The surface this antibody Fv covered on its target, a CS domain from Cyclophyllidea, was mostly beta strand, with adjoining loops and a bit of helix. It mixed hydrophobic side chains with acidic and basic ones. All structures and binding outcomes here were computed, not measured.

Target sequence: MASSSSSYTPPYAFISTENDIEYTIQIPDLKIVKKLFGPNLSDNGKIDCEIMETGFKFNFIGSKDLTGKNYTLFVSNFPSKINPCKSSWKPRNGAVDVRLRVSDNPKEVEAKLREERLIEEPEPTE

Starting Fv: VH: QVQLQESGAELVRPGASVKLSCKASGYTITDDDINWVKQRPGQGLEWIGNIDLDDGETNYNQKFKDKATLTVDKSSNTAYIQLSSPTSEDSAVYYCTRQVNGVYYWGQGTTLTVSA VL: DIQLTQSPALMSASPGEKVTMTCSASSSGVIMYWYQQKPRSSPKPWIYLTSRLASGVPARFSGSGSGTSYSLTISSMEAEDAATYYCQQEVFRHWTFGGGTKLELK

Binder residues carry HC (heavy chain) or LC (light chain), and residues without a prefix belong to the target. Numbering is sequential along each chain and follows no antibody scheme.

## Step 1: LC H94->L

The LC H94->L variant looked like a far worse binder than the starting design in the prediction. The histidine, in CDR-L3, had only grazed E22, yet with leucine the complex could not be modelled reliably. A purely hydrophobic group may have been a poor neighbour for that acid, but there were no dependable contacts to confirm this. The start remained the working design.

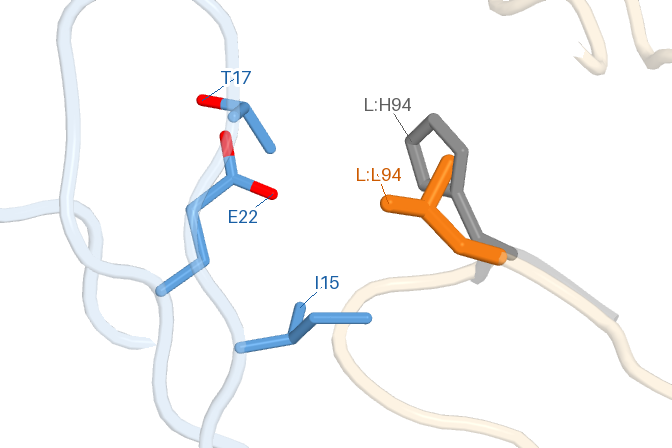
LC H94->L near target I15, T17 and E22, with the old side chain gray, the new one orange and target residues blue. These views use one predicted model apiece and draw its polar contacts as dashes; the text counts only contacts that most of the models share.

## Step 2: LC S28->N

The predicted outcome of LC S28->N for engagement of the target was essentially no change. In CDR-L1, serine had made a backbone hydrogen bond to R114, and asparagine also hydrogen-bonded to that helix residue. Either small polar residue apparently served, and serine stayed.

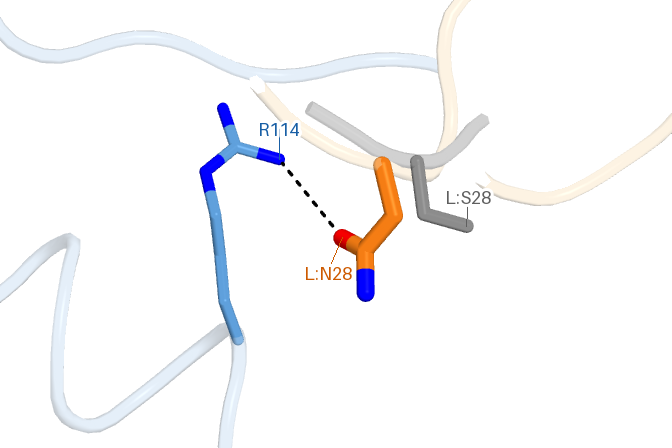
LC S28->N beside target R114.

## Step 3: LC G29->V

The consequence of LC G29->V was stronger predicted binding. The CDR-L1 glycine had brushed Y12 and A13, and valine only brushed A13. The gains lay elsewhere: neighbouring LC V30 now rested against P11 and Y12, and HC D32 formed a salt bridge with K34. Valine restricts the backbone much more than glycine, so it may have settled the loop in a useful shape. This became the working design.

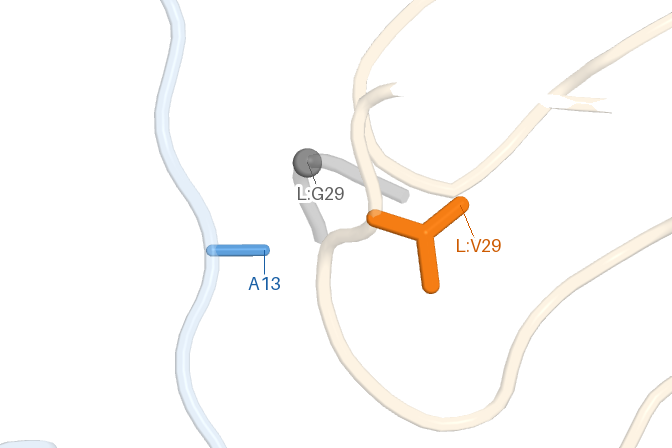
LC G29->V near target A13, with the old binder laid onto the new pose.

## Step 4: HC D52->Q

The HC D52->Q variant was predicted to bind about as well as the working design. In CDR-H2, a salt bridge to K90 became a hydrogen bond to the same lysine. A neutral polar partner seemed sufficient here, but the mutation was not kept.

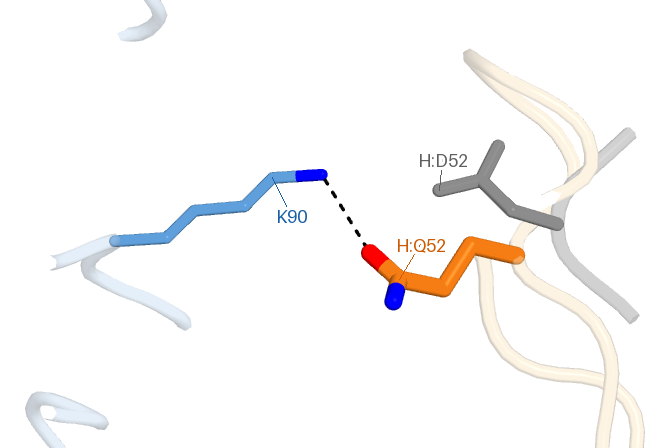
HC D52->Q beside target K90.

## Step 5: HC D54->N

For modelled engagement of the target, HC D54->N made no real difference. The CDR-H2 aspartate had formed a salt bridge with K34, which the similarly sized but neutral asparagine hardly reached. That bridge may have been dispensable because HC D32 also paired with K34 in the working design. Aspartate was retained.

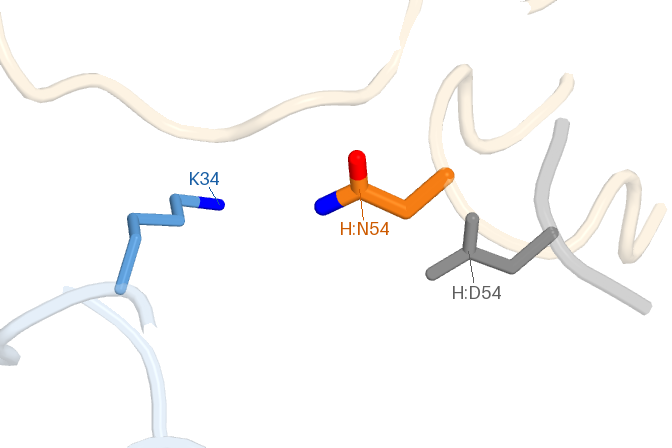
HC D54->N beside target K34.

## Step 6: LC V91->I

LC V91->I strengthened predicted binding. Both side chains lay against the strand residues A13, F14 and I15, and a hydrogen bond appeared elsewhere between HC N59 and R99. Isoleucine keeps valine's beta branch and adds a carbon, so it plausibly fitted CDR-L3 more snugly to this hydrophobic patch. The mutation was carried forward.

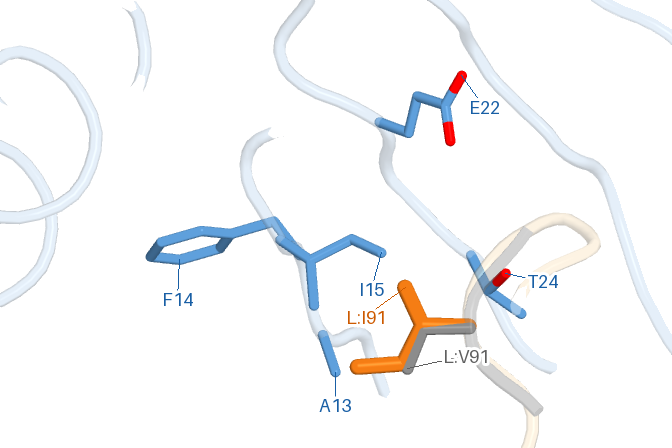
LC V91->I with target A13, F14, I15, E22 and T24.

## Step 7: LC F92->W

In the model, the LC F92->W variant looked like a worse binder than the working design. Tryptophan kept this CDR-L3 position's packing against E22, D97, V98 and R99, along with its backbone hydrogen bond to T24. However, LC H94, which by now leaned on I15, lost that contact. The larger ring may have nudged the loop without finding new partners, and phenylalanine stayed.

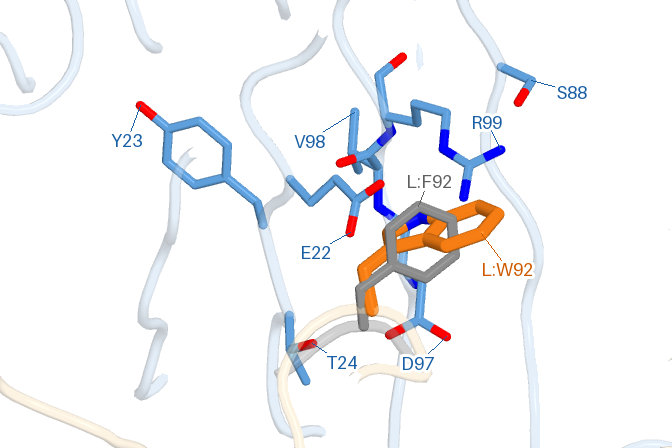
LC F92->W among target E22, T24, D97, V98 and R99.

## Step 8: LC I91->L

The outcome of LC I91->L was a loss in predicted engagement. Leucine still covered A13, F14 and I15 and even reached T24. Elsewhere, though, HC N59 lost its hydrogen bond to R99, HC K65 its salt bridge with E18, and LC H94 its contact with I15. Moving the branch away from the backbone perhaps shifted how the Fv sat, so touching more residues locally did not help. Isoleucine was kept.

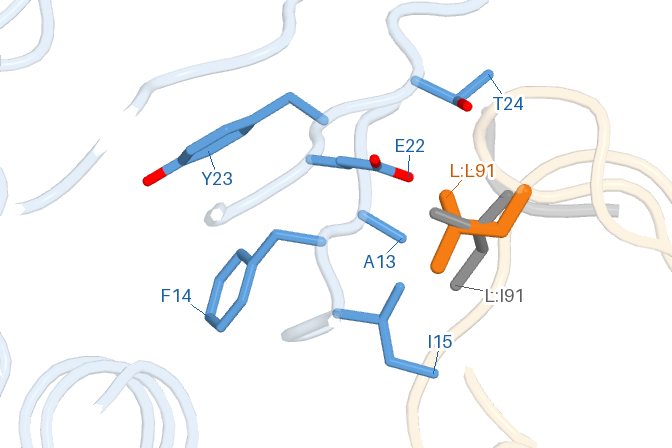
LC I91->L with target A13, F14, I15 and T24.

## Step 9: LC F92->Q

The consequence of LC F92->Q was greatly weakened predicted binding. Phenylalanine had spanned E22 and the D97 to R99 stretch while its backbone bonded to T24. Glutamine gave no trustworthy bound arrangement to inspect. A flat ring can lie against the carbon portions of charged side chains, and a flexible amide was probably a poor substitute. The mutation was dropped.

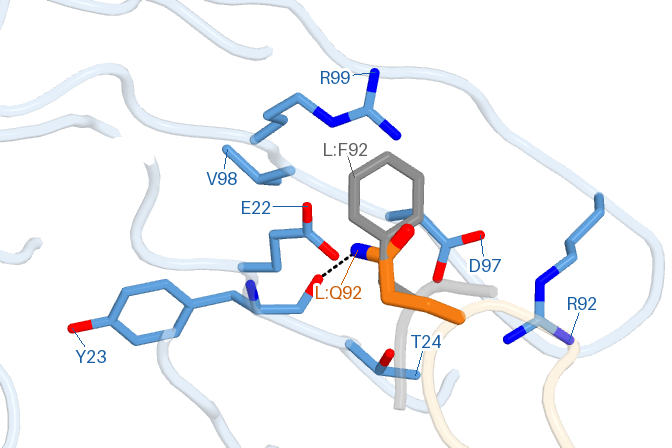
LC F92->Q among target E22, T24, R92, D97, V98 and R99.

## Step 10: HC D54->E

The HC D54->E variant looked neither better nor worse than the working design in computed binding. Glutamate preserved the salt bridge with K34, while LC V30 lost touch with T24. Together with the asparagine result, this suggested that neither charge nor exact length mattered much here. The working design was unchanged.

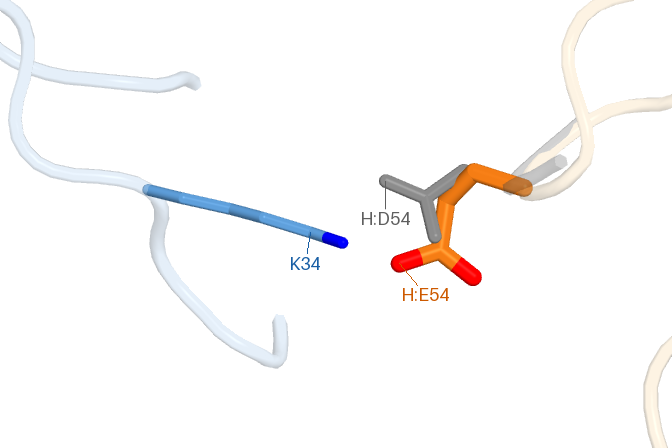
HC D54->E beside target K34.

## Step 11: LC F92->P

For predicted engagement, LC F92->P was a large loss. Proline still met E22 and D97 but gave up V98, R99 and the backbone hydrogen bond to T24. LC I91 also came away from A13, and LC H94 from I15. Proline is smaller, has no backbone NH and constrains the chain, so it probably cost both packing and loop shape. Phenylalanine stayed.

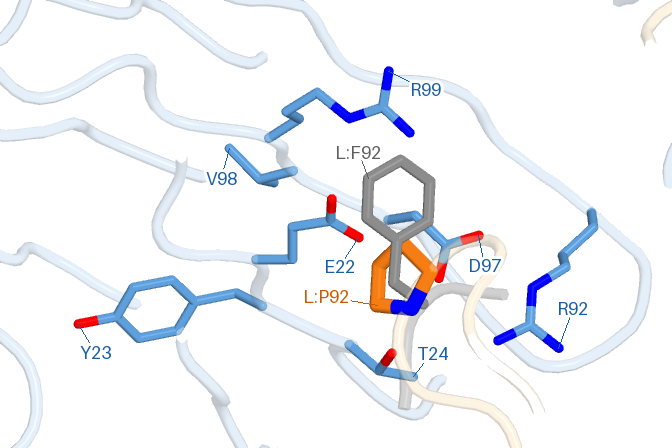
LC F92->P among target E22, T24, D97, V98 and R99.

## Step 12: HC I29->V

HC I29->V left predicted binding about where it was. In CDR-H1, isoleucine had only skimmed K34, whereas the smaller valine sat against it. The closer contact brought no evident benefit, and the mutation was not carried forward.

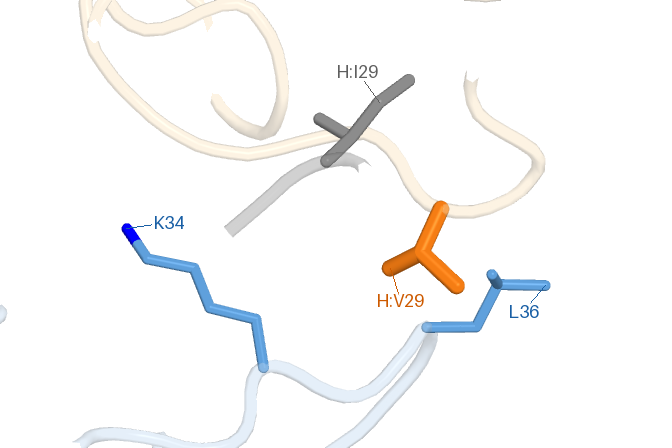
HC I29->V near target K34 and L36, with the old binder laid onto the new pose.

## Step 13: LC V30->I

The LC V30->I variant was modelled as a worse binder than the working design. Valine in CDR-L1 had contacted P11, Y12, A13 and T24, and isoleucine added Q26. HC D55 regained a salt bridge with K90 seen in the starting design, while HC N59 lost its hydrogen bond to R99. These mixed changes did not clearly explain the result, although the extra carbon may have crowded the site. Valine was retained.

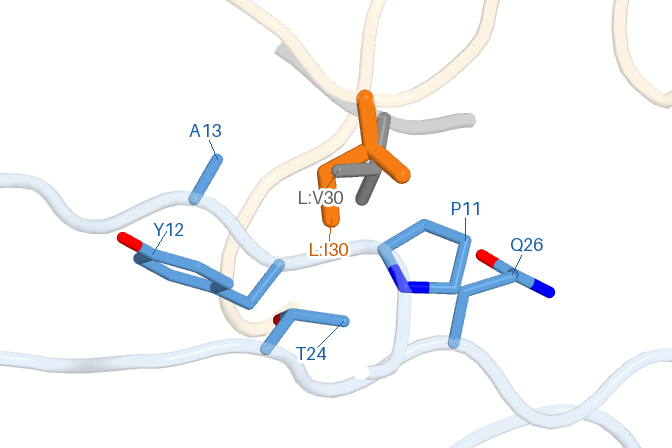
LC V30->I with target P11, Y12, A13, T24 and Q26.

## Step 14: LC H94->K

The outcome of LC H94->K for predicted engagement was an improvement. Histidine had rested on I15, whereas lysine formed a salt bridge with E22. HC D55 also paired with K90, and LC R93 settled against R92. In exchange, the links from HC N59 to R99, HC K65 to E18 and LC I91 to F14 disappeared. A long, positive side chain likely suited the nearby acid, which would also fit leucine's poor showing here. The mutation was kept.

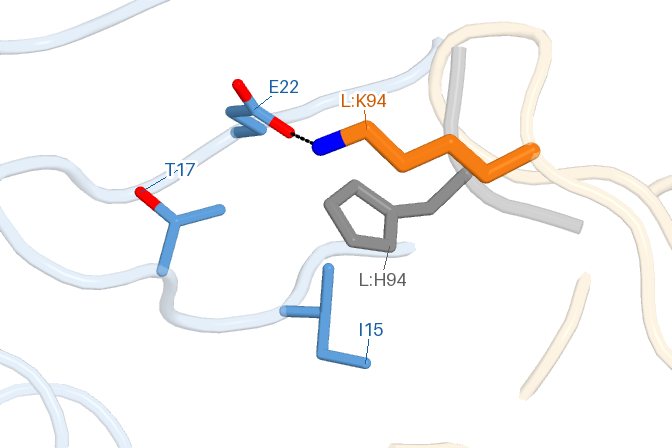
LC H94->K near target I15, T17 and E22.

## What the target favored

The best design combined LC G29->V + LC V91->I + LC H94->K. It was predicted to bind far better than the start, with a confidently modelled interface.

Final Fv: VH: QVQLQESGAELVRPGASVKLSCKASGYTITDDDINWVKQRPGQGLEWIGNIDLDDGETNYNQKFKDKATLTVDKSSNTAYIQLSSPTSEDSAVYYCTRQVNGVYYWGQGTTLTVSA VL: DIQLTQSPALMSASPGEKVTMTCSASSSVVIMYWYQQKPRSSPKPWIYLTSRLASGVPARFSGSGSGTSYSLTISSMEAEDAATYYCQQEIFRKWTFGGGTKLELK

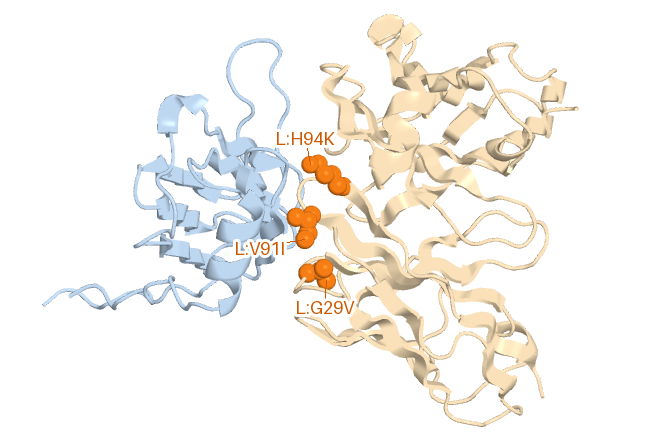
The whole final complex, with the target pale blue, the binder pale orange and the side chains that differ from the start as orange spheres.

The predictions favored an interface carried by CDR-L3 and CDR-L1. In CDR-L3, that meant beta-branched isoleucine at LC 91 against A13 and I15, phenylalanine at LC 92 across E22 and D97 to R99 with its backbone bonded to T24, and positively charged lysine at LC 94 facing E22. In CDR-L1, they preferred valine to glycine at LC 29, and compact valine at LC 30 over P11, Y12 and A13.

Around that core, the final model paired HC D32 with K34, HC D55 and HC E57 with K90, LC E90 with R92, and LC R52 with D29, though none of those binder positions was mutated. Conservative changes at HC 29, HC 52, HC 54 and LC 28 made little predicted difference.

The predictions argued most strongly against glutamine or proline at LC 92 and leucine at LC 94. They also disfavored extra bulk at LC 30 or LC 92 and leucine at LC 91, suggesting that this surface rewarded a particular side-chain shape more than added hydrophobic size.